The target was 2-amino-4-hydroxy-6-hydroxymethyldihydropteridine diphosphokinase from Pseudomonadota, an enzyme of folate biosynthesis. The binder was a nanobody of 115 residues, and both chains are numbered sequentially as shown.

Target sequence: MKMISVYIGIGSNIDKRKNIQGSLNDLKSSFSEIKISPIYQSKPIGMIGDDFYNLVVKIKTSLGIEDLELKLREIEYRFGRKRNQPPHTSRTLDIDLLLFGDIISSEHNIPRDDITNYSFVLKPLCDIEPDLIHPVIGEKISTLWEKFDISTQPIKSIEADTFQNI

Starting nanobody sequence: QVQLQESGGGLVQPGGSLRLSCAASGSISKMRELGWYRQPPGKQREWVATIDRYDDLYYADSVKGRFAISRDNAKNTVYLQMNDLKPEDTAVYYCNAIRGRRGSWGQGTQVTVSS

Here is the predicted structure of the unmutated complex.
């Protein structure tokens, strides 16, 4: 059974500690070889809501992309995303697929352009995989971080001791 | 980053219909959420309808069954079909697009429902 390394972005701005912790527990029970980045706090821009916590998680899986996306969507719905509720009252958990091995797919939006567009994705990815080569750009994640203009998207790390089993 | 421009507002009698359009300067296919809000005279902006990245549709209770949100990714346009309009639907209507931690707003289009 062939295992593929997959990178996932996680974010929350409502009940952030509870919802992020819950999603991490589900990922640990569902996938092997999980690696969790530091967690960062950032301000929303042009949105109503509290500051976000964001992190990146590496997992390994034998699932195909479509089955993985379905599973991630199920986790989102379990911890905050409600199909029958107004979306602006609940951004309790967002989970995005960032990378699925070396695969390039416009249909699935991978590599997700959030990696290069947002500090709250690029920095935590860099923390866990500085030497990873971006499949399209062909540069190390650490090099992409060195070039990123942080002044446009400030973030700060939060203390990991506020979360269990990290 | 994306610029949004609403159109299609106007004056309509009660029971009438209008279709609002929101043209985006860039791709809407990657937006986490696309939505419509409105600001009635002398009131705060309130949510009307949303289409999310899974194409799930959400409506405020006051508009369910009368309004329909849709999108055309090829034209980078979001629509709000408004049927059976009532005087309380009078407002400036705003288009909204959210990607990442950033939201974009249009400048608004006036809808007036009056006999």
């Amino acid at each position: 059974m062939k295992m593929i390394s997959v990178y996932i972005g996680i974010g929350s701005n409502i009940d952030k500690r509870k919802n992020i912790q819950g999603s991490l527990n589900d990922l640990k029970s569902s996938f092997s070889e999980i690696k969790i980045s530091p967690i960062y706090q950032s301000k929303p821009i042009g949105m109503i809501g509290d500051d976000f916590y964001n992190l990146v998680v590496k997992i390994k899986t034998s699932l195909g992309i479509e089955d993985l996306e379905l599973k991630l969507r199920e986790i989102e719905y379990r911890f905050g995303r409600k199909r029958n509720q107004p979306p602006h009252t609940s951004r309790t958990l967002d989970i995005d697929l960032l990378l699925f091995g070396d695969i390039i797919s416009s249909e699935h939006n991978i590599p997700r352009d959030d990696i290069t567009n947002y500090s709250f994705v690029l920095k935590p990815l860099c923390d866990i995989e500085p030497d990873l080569i971006h499949p399209v750009i062909g540069e190390k994640i650490s090099t992409l971080w060195e070039k990123f203009d942080i002044s446009t998207q400030p973030i700060k790390s939060i203390e990991a001791d506020t979360f269990q089993n990290i | 980053q994306v610029q949004l421009q609403e159109s299609g507002g106007g004056l309509v009698q009660p029971g009438g219909s209008l279709r609002l359009s929101c043209a985006a300067s860039g791709s809407i296919s990657k937006m986490r959420e696309l939505g419509w809000y409105r600001q009635p005279p002398g009131k705060q902006r309130e949510w009307v309808a949303t289409i999310d990245r899974y194409d799930d549709l959400y409506y405020a209770d006051s508009v369910k069954g009368r309004f329909a949100i849709s999108r055309d990714n090829a034209k980078n346009t979001v629509y709000l079909q408004m049927n059976d309009l009532k005087p309380e639907d009078t407002a400036v209507y705003y288009c909204n697009a959210i990607r990442g931690r950033r939201g974009s707003w249009g400048q608004g289009t006036q809808v007036t429902v009056s006999s």

All structures and changes in affinity described here are the output of a computational model; none was measured in an experiment.

The target site combined several kinds of surface. Its acidic residues were Glu76, Asp94, Asp96, Asp113 and Asp114, with the basic residues Arg73, Arg91 and Arg112 interspersed among them. To one side lay a loop running from Lys43 to Met47, close to Phe52 and Phe120, and to another a proline-containing loop at Pro86 and Pro87.

In the starting model, CDR1 of the nanobody placed Arg32 against Asp94 and Asp96, and Glu33 against Arg91. In CDR2, Arg53 formed salt bridges with Glu76 and Asp96, Tyr54 lay on Arg73, and Asp56 paired with Arg73. In CDR3, Arg99 paired with Asp113 and Asp114, while Arg101 and Gly103 formed backbone-to-backbone hydrogen bonds with target Ile45. Framework residue Trp47 covered Pro86 and Pro87.

The first variant combined R32E in CDR1 with R102N in CDR3. Arg32 had formed salt bridges with target Asp94 and Asp96, and Arg102 had rested on Ile45. Predicted affinity was lower than that of the starting design, which remained the running best. Neither new side chain could be placed with confidence. A plausible reason is that Glu32 brought negative charge towards an acidic patch, although the separate effect of R102N is unknown.

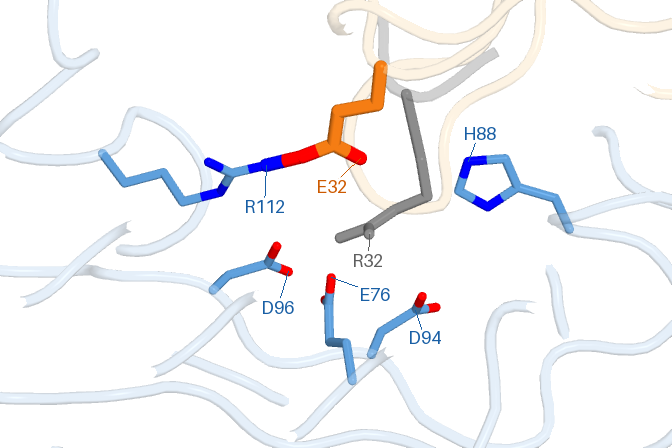
Close-up of R32E, with the old side chain in gray, the new one in orange and target residues Glu76, His88, Asp94, Asp96 and Arg112 in blue. Dashes in these pictures mark polar contacts in a single prediction; the description keeps to bonds found in a majority of the models.

The next variant carried a single CDR3 substitution, R101N. Arg101 had packed against target Phe52 and Phe120, and its backbone had bonded to that of Ile45. Predicted affinity was far higher, and R101N was carried forward. Asn101 kept all of those contacts and added side-chain hydrogen bonds to Ser42 and to the backbone of Lys43. The likely reason is that a shorter, neutral, polar side chain suited this spot beside Lys43 better than a long, positively charged one.

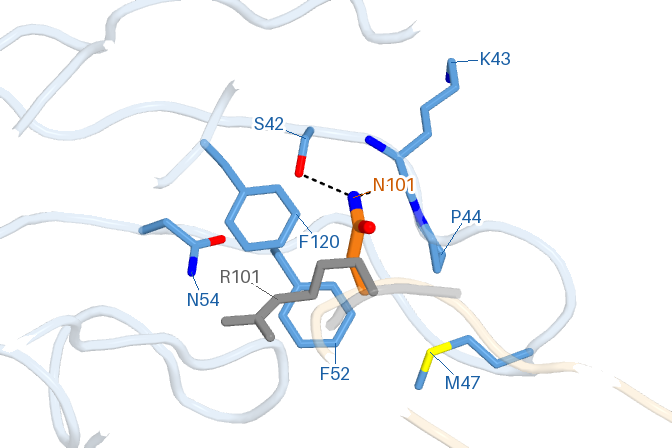
Close-up of R101N with target residues Ser42, Lys43, Pro44, Met47, Phe52, Asn54 and Phe120.

Two further CDR3 substitutions, I98T and G100W, were then combined. Ile98 had packed on target Met47 and His88, while Gly100, lacking a side chain, had made only slight contact with Met47, Phe52 and Phe120. The pair gave higher predicted affinity and became part of the running best. Trp100 now spread across Gly9, Ile10, Gly11, Asp94, Asp96, Tyr118 and Phe120 and formed a hydrogen bond with Asp114; Thr98 contacted Arg91. The large aromatic surface gained at position 100 probably contributed, but this variant could not divide the credit between the two substitutions.

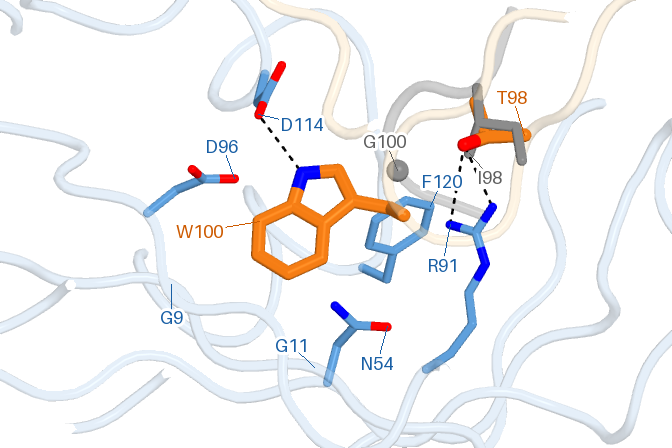
Close-up of G100W and I98T with target residues Gly9, Gly11, Asn54, Arg91, Asp96, Asp114 and Phe120.

R32Y in CDR1 was next paired with Y54R in CDR2. Arg32 had formed a salt bridge with target Asp94, and Tyr54 had packed on Arg73 and hydrogen-bonded to Glu76. For this pair, predicted affinity was lower, and the running best stood. Arg54 formed a salt bridge with Glu76 and packed on Tyr77, but Tyr32 settled into no lasting contact with the target. Tyrosine has no positive charge to offer Asp94, which may account for part of the loss.

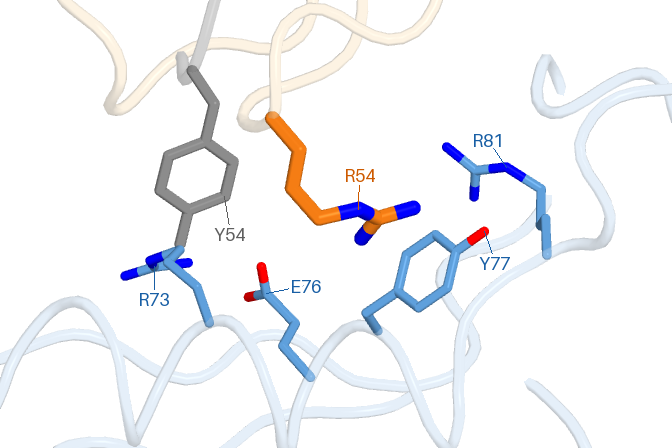
Close-up of Y54R with target residues Arg73, Glu76, Tyr77 and Arg81.

R53L was a single substitution in CDR2. Arg53 had formed salt bridges with target Glu76 and Asp96, and its side chain had hydrogen-bonded to the backbone of Ile95. The model returned lower predicted affinity, so Arg53 was retained. Leu53 made no stable contact with the target, and the salt bridge between Asp56 and Arg73 also disappeared. An uncharged, nonpolar side chain could not replace arginine's interactions with the acidic residues, which is the probable cause.

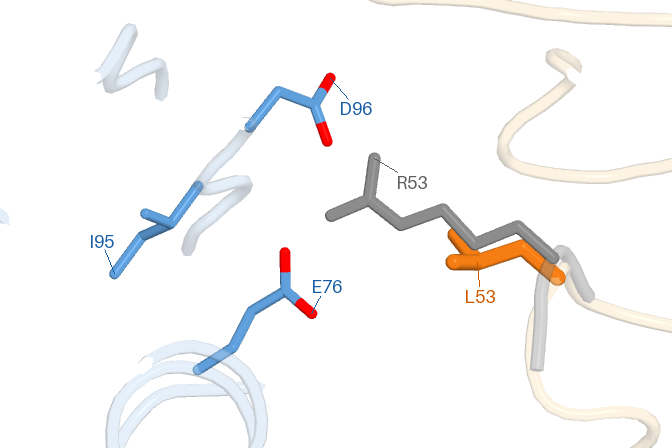
Close-up of R53L with target residues Glu76, Ile95 and Asp96.

The following variant joined T50V in CDR2 to G103P in CDR3. Thr50 had no steady contact with the target in the running best, whereas Gly103 shared a backbone-to-backbone hydrogen bond with target Ile45. Predicted affinity was far lower, and neither substitution was kept. Val50 gained packing on Pro87, but Pro103 lost the hydrogen bond and only grazed Ile45. Proline restricts the backbone and limits its hydrogen bonding, so G103P may well have been the more damaging change, though the two were not separated.

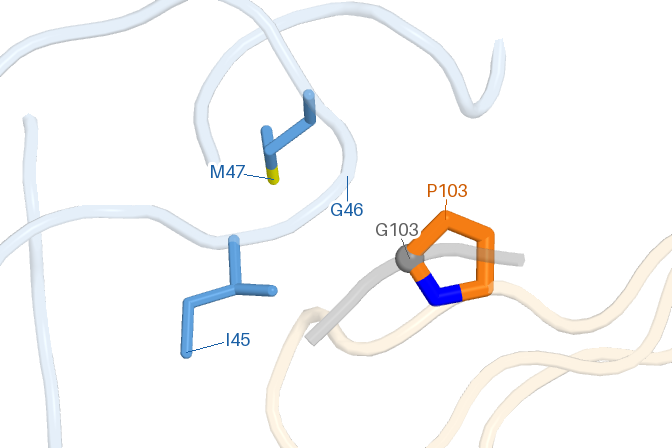
Close-up of G103P with target residues Ile45, Gly46 and Met47.

N101S revisited the CDR3 position facing target Ser42. Asn101 had hydrogen-bonded to Ser42 and to the backbone of Lys43, packed on Lys43, Pro44, Phe52 and Phe120, and paired through its backbone with Ile45. Predicted affinity was essentially unchanged, and Asn101 stayed in the running best. Ser101 kept the bonds to Ser42 and Ile45 and the packing on Phe52. Arg102 took up the hydrogen bond to the backbone of Lys43 and packed on Phe120, which may have offset what the smaller side chain gave up.

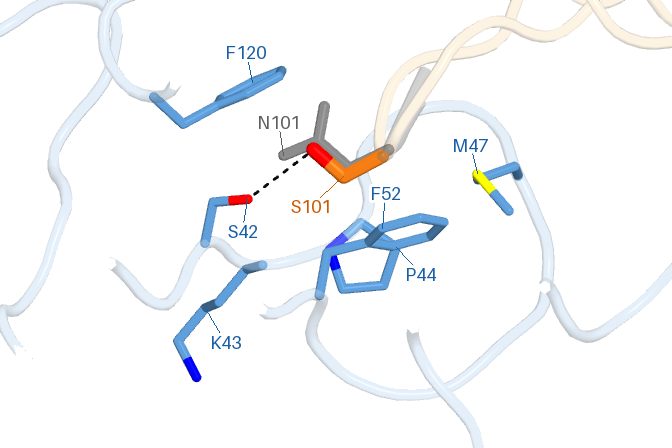
Close-up of N101S with target residues Ser42, Lys43, Pro44, Met47, Phe52 and Phe120.

Y54R was also modelled alone. Tyr54 had packed on target Arg73 and hydrogen-bonded to Glu76. There was no clear change in predicted affinity, and the running best kept its tyrosine. Arg54 packed on Tyr77 but sat near the like charge of Arg83, and Asp56 lost its salt bridge with Arg73. Gains and losses may have roughly cancelled. Because Y54R had little effect alone, the loss seen when it accompanied R32Y more likely came from position 32.

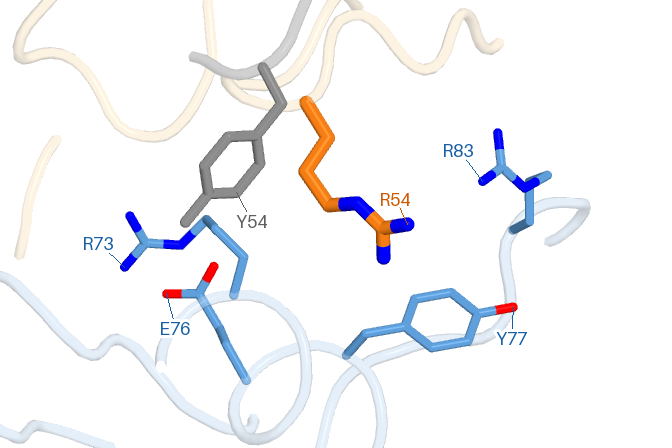
Close-up of Y54R with target residues Arg73, Glu76, Tyr77 and Arg83.

E33H in CDR1 and W100H in CDR3 were substituted together. Glu33 had formed a salt bridge with target Arg91, and Trp100 had covered the surface from Gly9 to Gly11 together with Asp94, Asp96, Tyr118 and Phe120, with a hydrogen bond to Asp114. This variant had lower predicted affinity and was set aside. His33 packed on Arg91 without the salt bridge. His100 kept contact with Asp114, Tyr118 and Phe120 but lost the rest of the tryptophan's footprint. Reduced aromatic coverage and the missing charge pair could both have mattered.

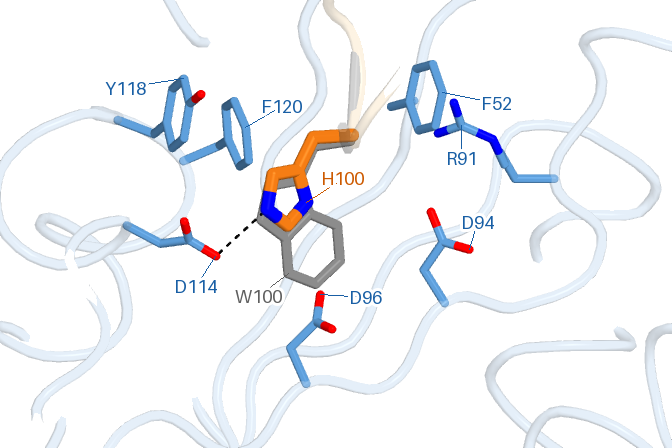
Close-up of W100H with target residues Phe52, Arg91, Asp94, Asp96, Asp114, Tyr118 and Phe120.

Another CDR3 pair was W100R with R102A. Trp100 had the same broad footprint as before, and Arg102 had packed on target Ile45 and Tyr118 and hydrogen-bonded to Gln153. Predicted affinity was far lower, leaving the running best in place. Arg100 formed salt bridges with Asp96 and Asp114 and bonded to the backbone of Gly9, while Ala102 still touched Ile45 and Tyr118. Even with new charge pairs, Arg100 no longer packed on Ile10, Tyr118 or Phe120, and that lost coverage is a likely contributor.

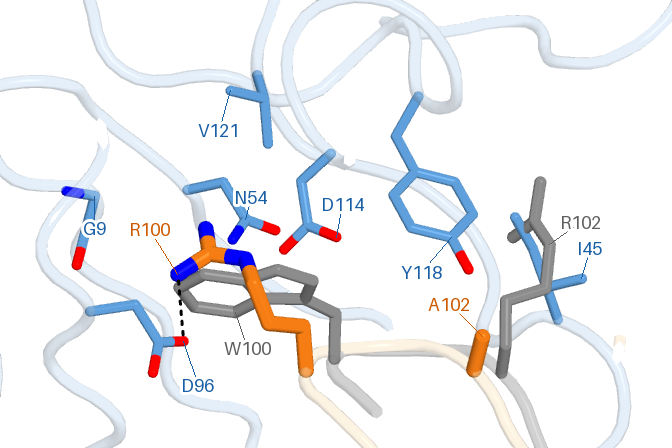
Close-up of W100R and R102A with target residues Gly9, Ile45, Asn54, Asp96, Asp114, Tyr118 and Val121.

R102D and G103S changed neighbouring CDR3 residues. Arg102 had packed on target Ile45 and Tyr118 and hydrogen-bonded to Gln153; Gly103 had its backbone pairing with Ile45. Predicted affinity was higher, and both substitutions entered the running best. Asp102 formed a hydrogen bond with Tyr118, while Ser103 preserved the pairing with Ile45 and added packing on Gly46 and Met47. That extra packing by a small side chain may have helped, but the individual contributions remain unresolved.

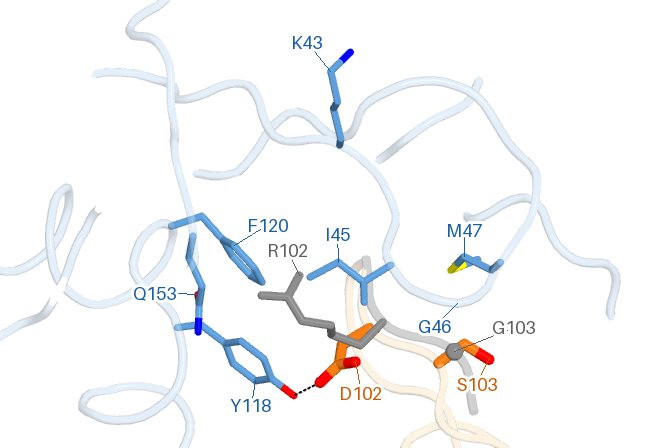
Close-up of R102D and G103S with target residues Lys43, Ile45, Gly46, Met47, Tyr118, Phe120 and Gln153.

W100R was next combined with S103A. In the updated running best, Trp100 retained its broad contacts, and Ser103 paired with the backbone of target Ile45 while packing on Gly46 and Met47. Predicted affinity was far lower, and both residues were kept as they had been. Arg100 made salt bridges with Asp96 and Asp114 and still packed on Tyr118 and Phe120, but lost contact with Gly9, Ile10 and Gly11. Ala103 kept the backbone bond and the contact with Met47. The smaller change at position 103 makes the lost tryptophan surface the likelier cause.

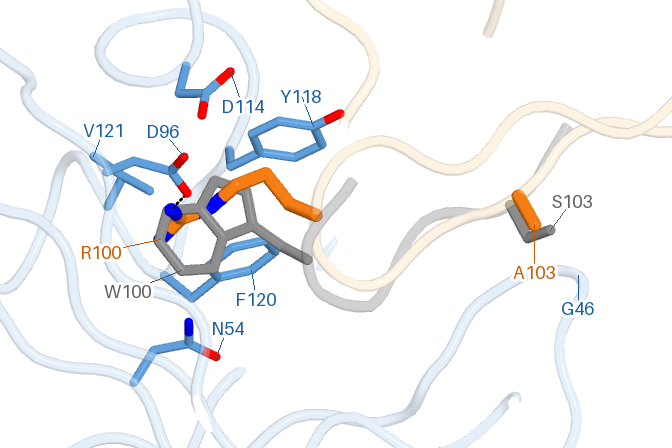
Close-up of W100R and S103A with target residues Gly46, Asn54, Asp96, Asp114, Tyr118, Phe120 and Val121.

W100G was then modelled as a single substitution. Trp100 had packed across target residues Gly9, Ile10, Gly11, Asp94, Asp96, Tyr118 and Phe120 and hydrogen-bonded to Asp114. Its replacement gave far lower predicted affinity, and Trp100 was retained. Gly100 made only marginal contact with Met47, Phe52, Arg91 and Asp94. Removing the whole side chain removed its aromatic packing, the most direct explanation for the loss.

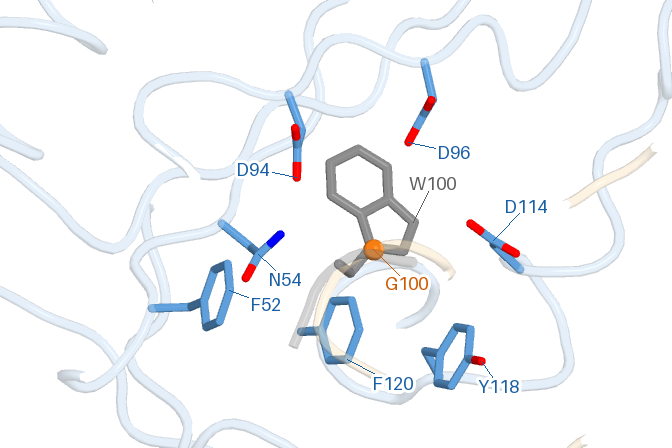
Close-up of W100G with target residues Phe52, Asn54, Asp94, Asp96, Asp114, Tyr118 and Phe120.

W100H followed, this time without a second substitution. The tryptophan had occupied the same surface, including Gly9 to Gly11 and the hydrogen bond to Asp114. Predicted affinity again proved far lower, and the running best did not change. His100 hydrogen-bonded to Asp96 and packed on Asp114, Tyr118 and Phe120. Histidine is aromatic and polar but smaller than tryptophan, so its reduced coverage probably explains the result.

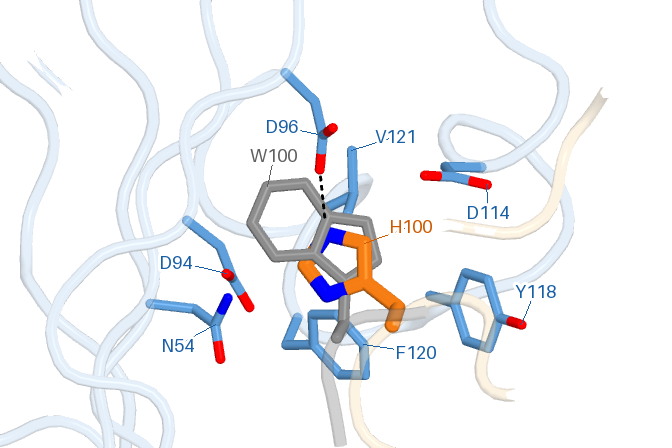
Close-up of W100H with target residues Asn54, Asp94, Asp96, Asp114, Tyr118, Phe120 and Val121.

T98V altered the start of the CDR3 contact region. Thr98 had made only light contact with target Met47 and Arg91. Predicted affinity was lower, so threonine stayed. Val98 touched the same two residues just as lightly, and Ser103 gained a hydrogen bond to the backbone of Gly46. The contacts do not explain the loss.

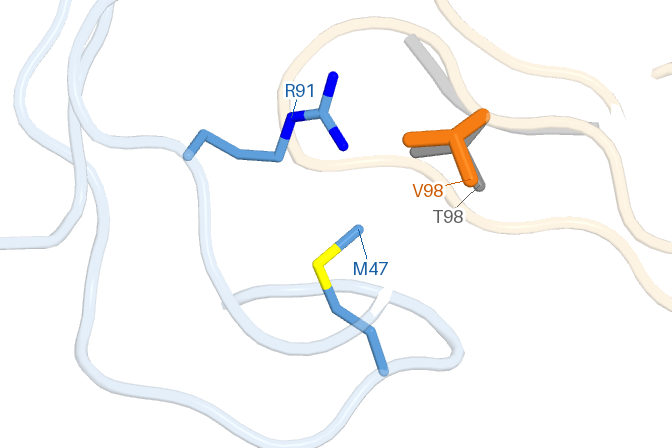
Close-up of T98V with target residues Met47 and Arg91.

R32H was paired with W100N. Arg32 had formed salt bridges with target Glu76, Asp94 and Asp96 and hydrogen-bonded to the backbone of Ile95; Trp100 had kept its wide footprint and its bond to Asp114. Predicted affinity was lower, and neither substitution was adopted. His32 still hydrogen-bonded to Asp94 and Asp96, but Asn100 packed only on Phe120. The loss of tryptophan's large surface is a probable contributor, with the share due to R32H unknown.

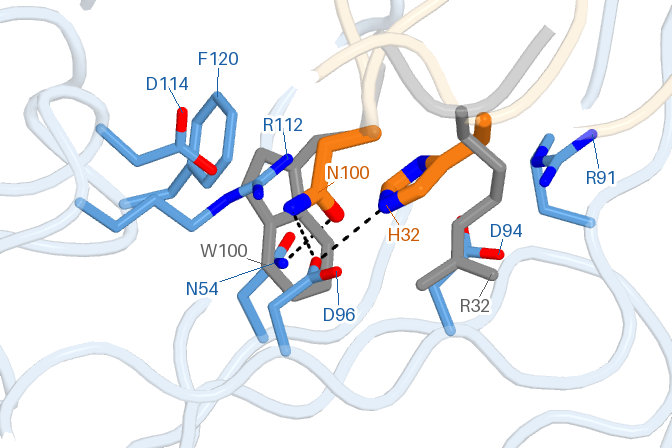
Close-up of W100N and R32H with target residues Asn54, Arg91, Asp94, Asp96, Arg112, Asp114 and Phe120.

Y58S in CDR2 was combined with N101Q in CDR3. Tyr58 had packed on target Gln85, Pro86 and Pro87, while Asn101 had hydrogen-bonded to Ser42 and the backbone of Lys43 and packed on Pro44, Phe52 and Phe120. Predicted affinity was about the same, and the running best was left unaltered. Ser58 barely reached Asn84. Gln101 kept the bond to Ser42, the packing and the backbone pairing with Ile45, and added a hydrogen bond to Asn54. Its neutral, polar character was preserved, which may have helped maintain the interface, although opposing effects at the two positions cannot be excluded.

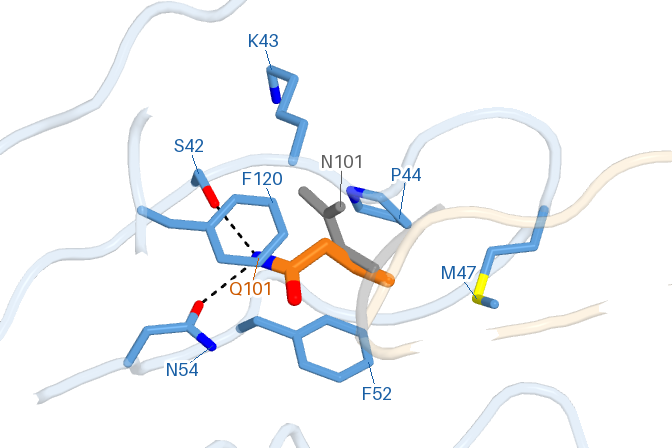
Close-up of N101Q with target residues Ser42, Lys43, Pro44, Met47, Phe52, Asn54 and Phe120.

The overall best design therefore carried I98T, G100W, R101N, R102D and G103S, all in CDR3. Its predicted affinity was far higher than that of the starting nanobody, and its interface was modelled with confidence.

Final nanobody sequence: QVQLQESGGGLVQPGGSLRLSCAASGSISKMRELGWYRQPPGKQREWVATIDRYDDLYYADSVKGRFAISRDNAKNTVYLQMNDLKPEDTAVYYCNATRWNDSSWGQGTQVTVSS

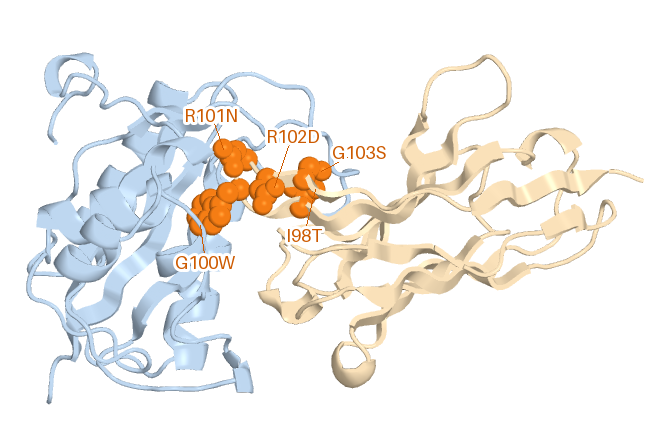
The whole final complex, with the target in pale blue, the binder in pale orange and the side chains that differ from the start shown as orange spheres.

Taken together, the predictions favor a binder that fills the surface between target Gly9 to Gly11 and Phe120 with a large aromatic side chain. Tryptophan at binder position 100 did this best. Glycine and histidine were each far weaker when tested alone, and arginine and asparagine also appeared only in weaker variants, though always alongside another change. Salt bridges from Arg100 to Asp96 and Asp114 did not make up for the missing tryptophan.

Beside target Ser42 and Lys43, the predictions favor a neutral, polar side chain at position 101. Asparagine was far better than arginine, serine was equivalent, and glutamine was tolerated in a paired variant. At position 103, a small residue that preserves the backbone pairing with Ile45 is favored, and proline is best avoided; both points rest on paired substitutions. Asp102 belongs to the best design, but its own contribution is unproven. Threonine was preferred to valine at position 98, for reasons the contacts do not show.

The acidic patch at Glu76, Asp94 and Asp96 calls for positive charge. Arg53 has the clearest support, since leucine alone weakened the prediction. Arg32 is also worth keeping: glutamate, tyrosine and histidine there all appeared in weaker variants, though never alone. Glu33 offers a matching negative charge to Arg91, but its importance was not isolated. Position 54 is more permissive, as tyrosine and arginine were predicted to perform alike, and position 58 may be too, although serine was tried there only together with N101Q.